Target, an SprT-like family protein from an unclassified Prevotella: MNKITKEDIRVRYKEYNQLYFGNQLKYCKFSVQKMSWCEGMYTYKKEKDGIIEGRIWLTNDIDWTEETLREVIIHEMIHHYVKTIDRKWGGLFGHGRLFRRQCKRLKRDYGLTIRIHSRLPRINNK

Starting antibody Fv, heavy and light variable domains: VH: EVQLVESGGGLVKPGGSLKLSCAASGFTFSYYWMSWVRQTPEKRLEWVATIDPGGSETYYPDSVKGRFTISRDNAKNSLYLQMSSLRSEDTAMYYCARGGSYSSHYPVFEYWGQGTSVTVSS VL: EIVLTQSPALMAASPGEKVTITCSVSLSVSYGDIFWYQQKSETSPKPWIYGTYIPASGVPVRFSGSGSGTSYSLTISSMEAEDAATYYCQQLHDDILTFGGGTKLEIK

The site included the target's W89–F93 loop, neighbouring Y44 and helical K83, and the stretch from W37 to M41. Heavy CDR-H1 and CDR-H2, framework heavy W47 and light CDR-L3 gathered around the loop, while CDR-H3 reached toward target W37, G40 and M41. Residues were numbered sequentially along each chain. All structures and binding outcomes here were computed predictions, and none was measured experimentally.

## Trial 1

Heavy S35N+S101G+Y102F was predicted to be neutral, so the starting design remained the baseline. Heavy position 35 only grazed target F93 with either side chain. In CDR-H3, G101 gave up packing on target M41, while F102 exchanged a backbone hydrogen bond to target H79 and packing on W89 for packing on W37 and M41. These changes may have offset one another.

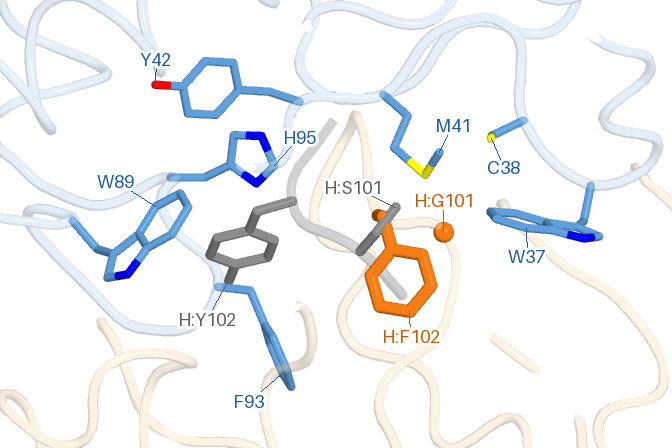
Heavy Y102F and S101G near target W37, M41 and W89, with old side chains in gray, new ones in orange and target residues in blue. Here and below, any dashes link polar atoms that lie close in one sampled model; a bond that most other predictions lack is treated as absent in the text.

## Trial 2

Heavy S103D+Y106I, both in CDR-H3, was predicted to diminish binding greatly and was discarded. Heavy S103 had hydrogen-bonded to the target G40 backbone and packed on M41, whereas heavy Y106 only brushed target W37 and S118. The variant could not be placed reliably. Aspartate may have been unwelcome near acidic target E76, but neither edit was tested alone.

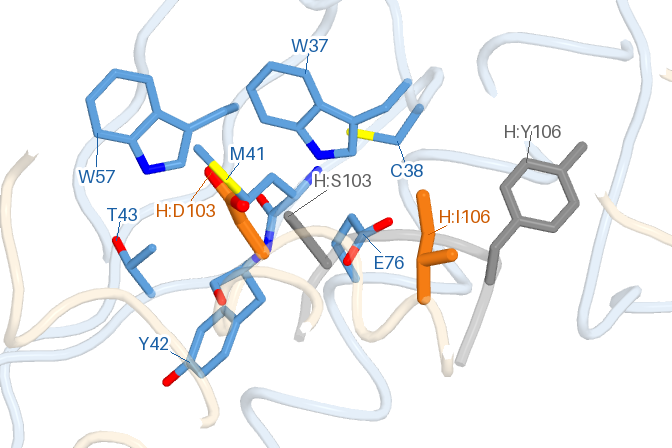
Heavy S103D and Y106I laid onto the earlier pose, near target W37, M41 and E76.

## Trial 3

Heavy S103N+S104T ranked lower and was dropped. Both serines had hydrogen-bonded to the target G40 backbone, heavy S104 through its own main chain. No dependable pose emerged, although larger side chains could plausibly have hindered so close an approach.

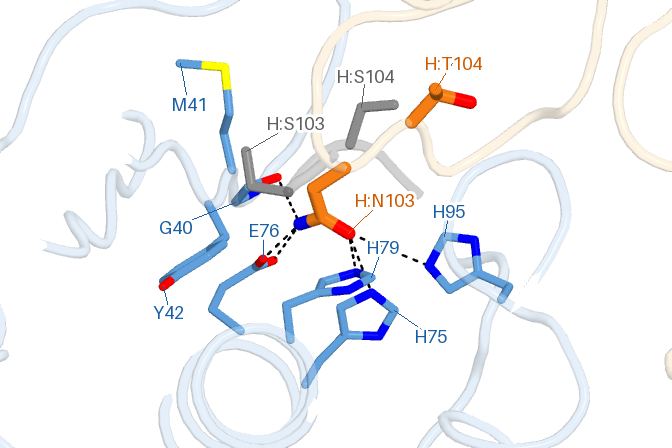
Heavy S103N and S104T near target G40, M41 and E76.

## Trial 4

Heavy Y31F, in CDR-H1, left predicted binding essentially unchanged and was not adopted. Phenylalanine kept the tyrosine's packing on target T43 and W57 and also touched M41, suggesting that the hydroxyl was dispensable.

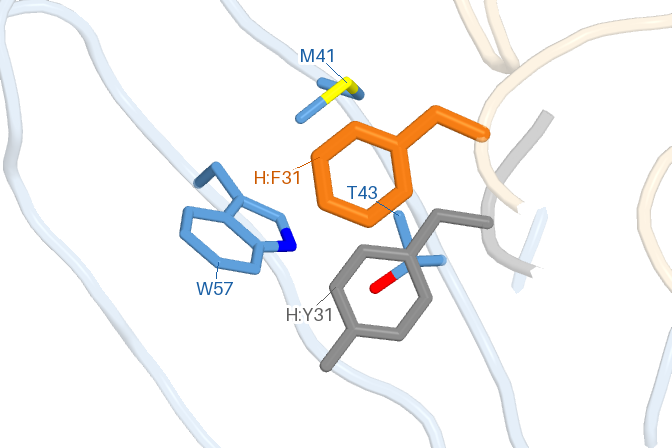
Heavy Y31F beside target M41, T43 and W57.

## Trial 5

Heavy H105V ranked level with the baseline, which was retained. This CDR-H3 histidine had lain loosely near target C38–G40, E76 and I116–S118, whereas valine packed on target F93. Heavy S103 gained a hydrogen bond to target E76 and packing on H79 and W89. However, heavy Y31 left target T43 and W57, and heavy D52 lost its bond to target Y44, apparently cancelling the gains.

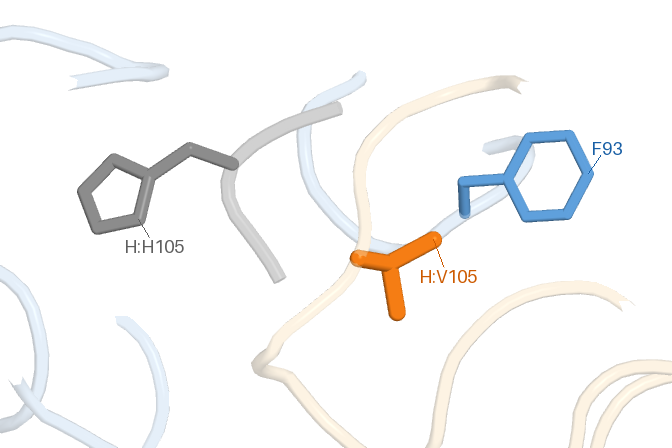
Heavy H105V beside target F93, with the old binder laid onto the new pose.

## Trial 6

Heavy Y31M was a poorer predicted binder and was set aside. Packing on target T43 and W57 disappeared, and methionine found no stable partner. Since phenylalanine had been tolerated, this surface appeared to prefer a flat aromatic ring to a flexible chain.

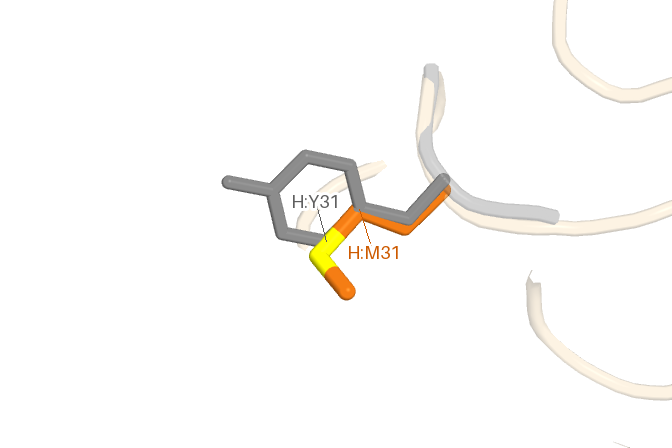
Heavy Y31M, with the old binder laid onto the new pose and no target residue close enough to draw.

## Trial 7

Heavy G54R+Y59W, in CDR-H2, was predicted to bind more weakly and was not kept. The heavy G54 backbone had hydrogen-bonded to target Y44, while heavy Y59 packed on target G91 and L92 and bonded to the G91 backbone. Both replacements added bulk, and tryptophan lacked the tyrosine hydroxyl, but the pose was too uncertain to blame either.

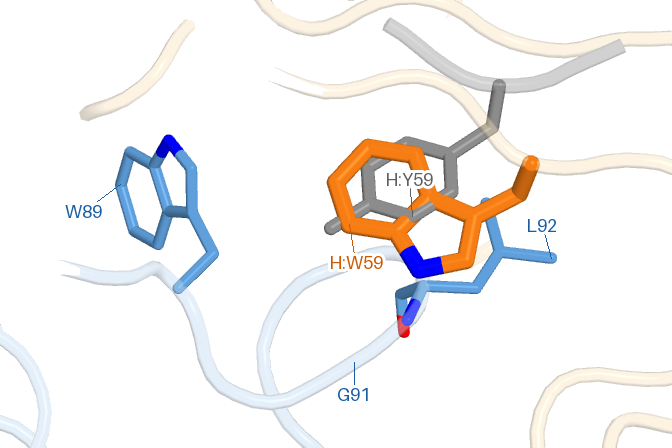
Heavy Y59W near target W89, G91 and L92.

## Trial 8

Light D33L+D95L was predicted to be strongly deleterious and was rejected. Light D33, in CDR-L1, had scarcely reached target H117. Light D95, in CDR-L3, had packed on target G91 and L92 and hydrogen-bonded to the L92 backbone. A leucine side chain cannot accept that bond, a possible explanation that remained unconfirmed without a reliable pose.

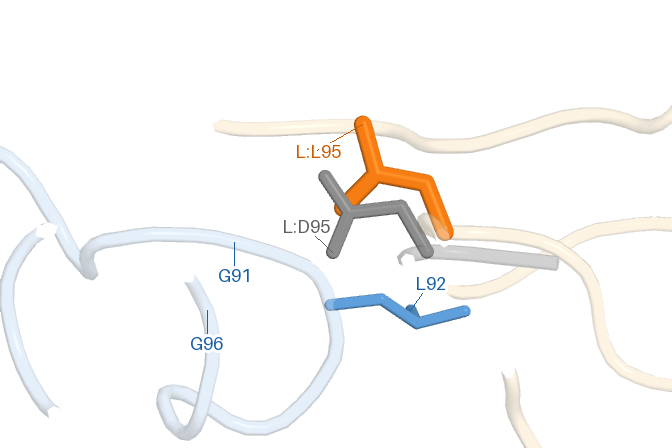
Light D95L near target G91 and L92.

## Trial 9

Heavy H105S was predicted to boost binding greatly and became the baseline. Serine made no persistent target contact, but the pose shifted. Heavy Y31 moved from target T43 and W57 to W37, heavy W33 traded target W89 for G94, and heavy S56 gained a hydrogen bond to target Y44. The benefit therefore seemed indirect. Because valine had brought no gain, a small, polar residue may have been what let CDR-H3 settle differently.

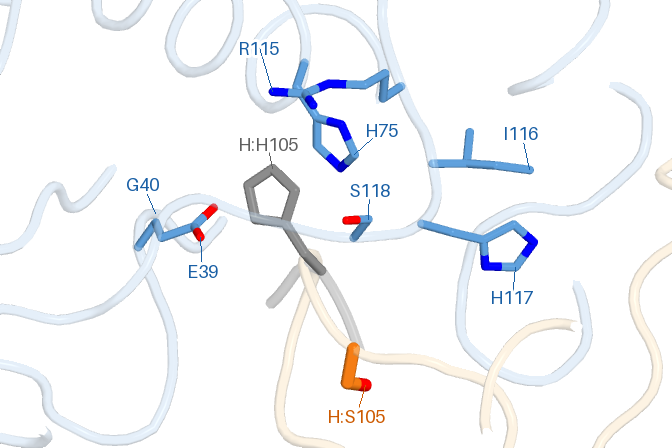
Heavy H105S near target E39, G40 and I116–S118.

## Trial 10

With heavy E57F, the design ranked far lower, and the edit was discarded. The CDR-H2 glutamate had formed a salt bridge with target K83, hydrogen-bonded to the G90 backbone and packed on W89. Phenylalanine preserved only the packing, and other contacts lapsed, including heavy S56 with target Y44. The carboxylate thus appeared to anchor this edge of the interface.

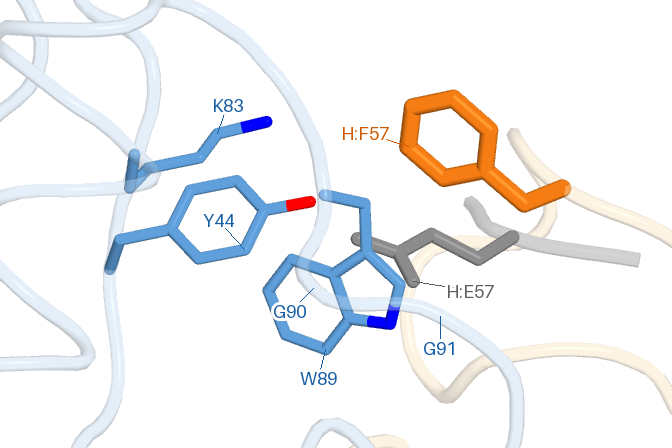
Heavy E57F beside target K83, W89 and G90.

## Trial 11

Heavy S35Y plus light D95K was predicted to bind much more weakly, leaving the baseline in place. No trustworthy pose was obtained. Tyrosine may have crowded the spot where heavy S35 grazed target F93, and lysine could not accept light D95's hydrogen bond from the target L92 backbone. Their effects were not separated.

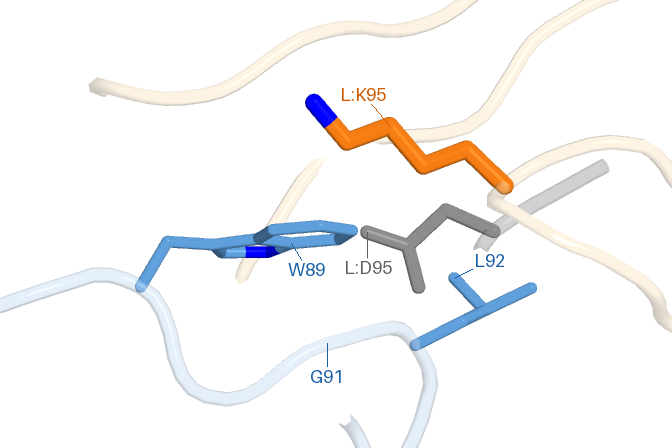
Light D95K near target W89, G91 and L92.

## Trial 12

Heavy Y59S was a far poorer predicted binder and was dropped. Tyrosine had lain across target W89, G91 and L92 while hydrogen-bonding to the G91 backbone. Serine made only glancing contact, and heavy E57 also lost its bond to target G90. A hydroxyl apparently did little without the ring to position it and supply packing.

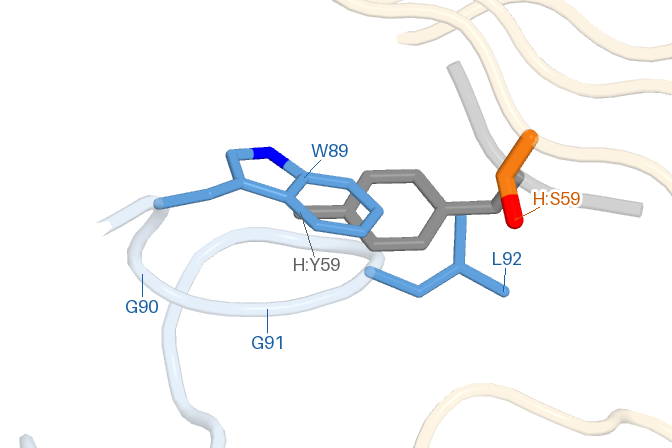
Heavy Y59S beside target W89, G91 and L92.

## Trial 13

Heavy Y59F+S101H plus light D33E ranked far lower and was not carried forward. Phenylalanine removed the hydroxyl available to the target G91 backbone, histidine replaced a serine bonded to the target W37 backbone, and glutamate lengthened a side chain at the fringe of target H117. The placement was uncertain, so the cause remained unresolved.

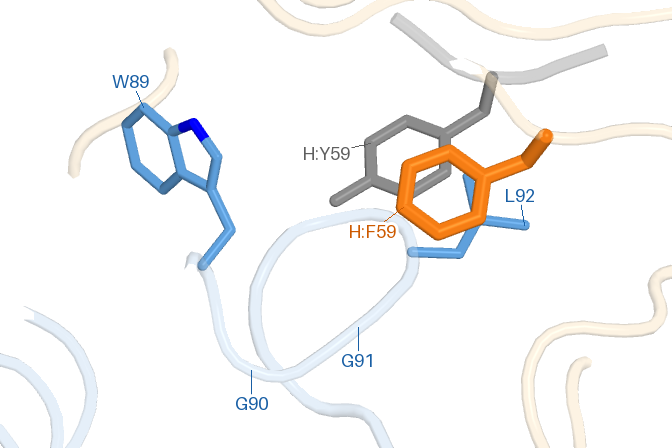
Heavy Y59F near target W89, G91 and L92.

## Trial 14

Heavy G54N+S104G plus light Y31I was predicted to be beneficial and formed the new baseline. Heavy N54 hydrogen-bonded to the target Y44 backbone, where glycine had by then lacked steady contact. Heavy G104 lost the serine's bond to target G40, and light I31 abandoned the tyrosine's bond and packing with target R100. Heavy D52 replaced heavy S56 in bonding to target Y44, and heavy T50 gained packing on target F93. A firmer hold on Y44 may have helped, though no edit could be credited individually.

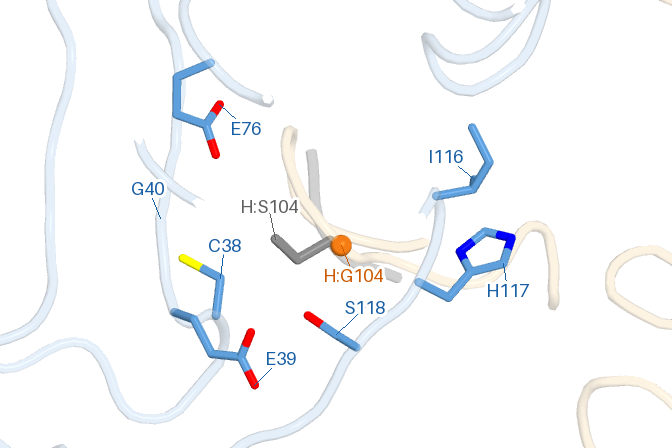
Heavy S104G near target G40, E76 and H117.

## Trial 15

Heavy E57L+S105Q was predicted to diminish binding sharply and was rejected. Heavy Q105 kept the backbone hydrogen bond to target H117 that serine now made. Heavy L57 still packed on target W89 but lost K83 and G90, and the bonds from heavy D52 and N54 to target Y44 vanished. The resemblance to heavy E57F implicated the missing carboxylate, although glutamine's bulk may have contributed.

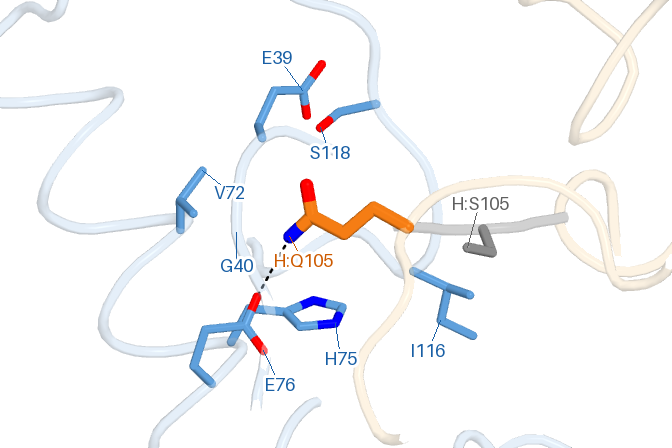
Heavy S105Q near target E39, H75 and I116.

## Trial 16

Heavy Y32F+S101G was predicted to bind more tightly, and both edits entered the baseline. In CDR-H1, F32 packed on target W37 as tyrosine had. Heavy G101 left target W37 and only skimmed F93 and H95, while heavy S103 lost its bond to target G40. The contacts did not explain the gain, and S101G had earlier belonged to a neutral combination.

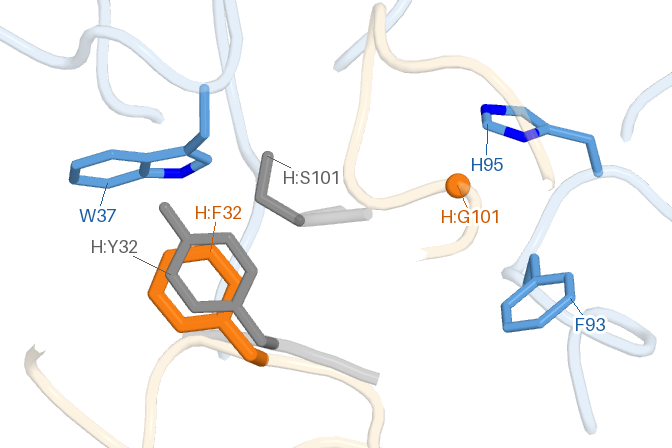
Heavy S101G and Y32F near target W37, F93 and H95, with the old binder laid onto the new pose.

## Trial 17

Heavy F32Y+E57D ranked lower and was not adopted. The restored tyrosine still packed on target W37. Aspartate kept the salt bridge to target K83 but hydrogen-bonded to W89 instead of the G90 backbone. Despite new contacts elsewhere, heavy Y106 and P107 lost target H117, and P107 also lost F93. The shorter acid may have displaced the binder, but the reversion could also have mattered.

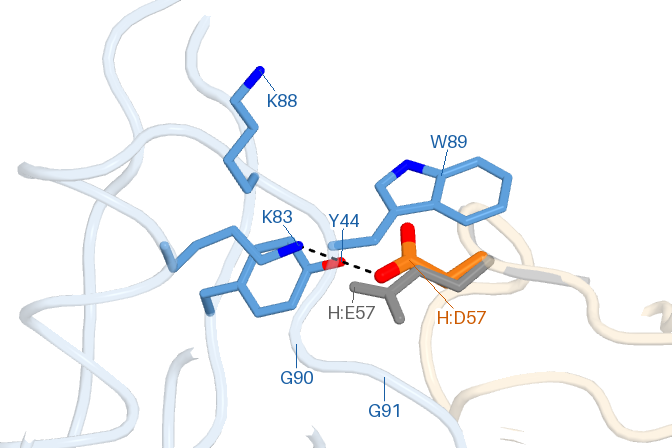
Heavy E57D beside target K83, W89 and G90.

## Resulting design

The best design came from trial 16 and carried heavy Y32F+G54N+S101G+S104G+H105S plus light Y31I. It ranked far higher than the start, with a confidently predicted interface.

Final sequences: VH: EVQLVESGGGLVKPGGSLKLSCAASGFTFSYFWMSWVRQTPEKRLEWVATIDPNGSETYYPDSVKGRFTISRDNAKNSLYLQMSSLRSEDTAMYYCARGGGYSGSYPVFEYWGQGTSVTVSS VL: EIVLTQSPALMAASPGEKVTITCSVSLSVSIGDIFWYQQKSETSPKPWIYGTYIPASGVPVRFSGSGSGTSYSLTISSMEAEDAATYYCQQLHDDILTFGGGTKLEIK

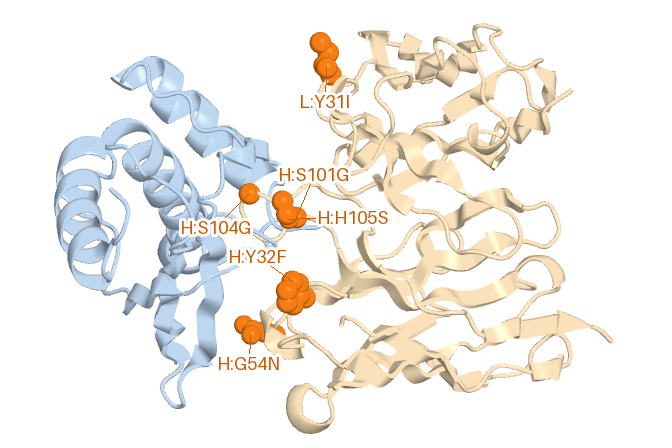
The final complex, with the target in pale blue, the binder in pale orange and side chains differing from the start as orange spheres.

The predictions favored a hydrophobic cradle for target L92 and F93, built from heavy W33, W47, T50 and P107 and light L92 and L97, although these positions were never varied. Along the same target loop, they favored heavy E57 for K83 and the G90 backbone, and heavy Y59 for packing and a bond to G91. Light D95 bonded to the target L92 backbone, though its replacements were tested only in combinations.

Elsewhere, the preferred design offered aromatic rings at heavy 31 and 32 to target W37, polar heavy D52 and N54 to target Y44, and heavy Y102 and Y106 to target M41 and H117, respectively. Its CDR-H3 had glycine or serine at 101 and 103–105, with S105 the only edit predicted to help on its own. The predictions argued against hydrophobic replacements for heavy E57, losing the ring at heavy 31 or 59 and, less certainly, enlarging the small CDR-H3 residues or removing the acid at light 95.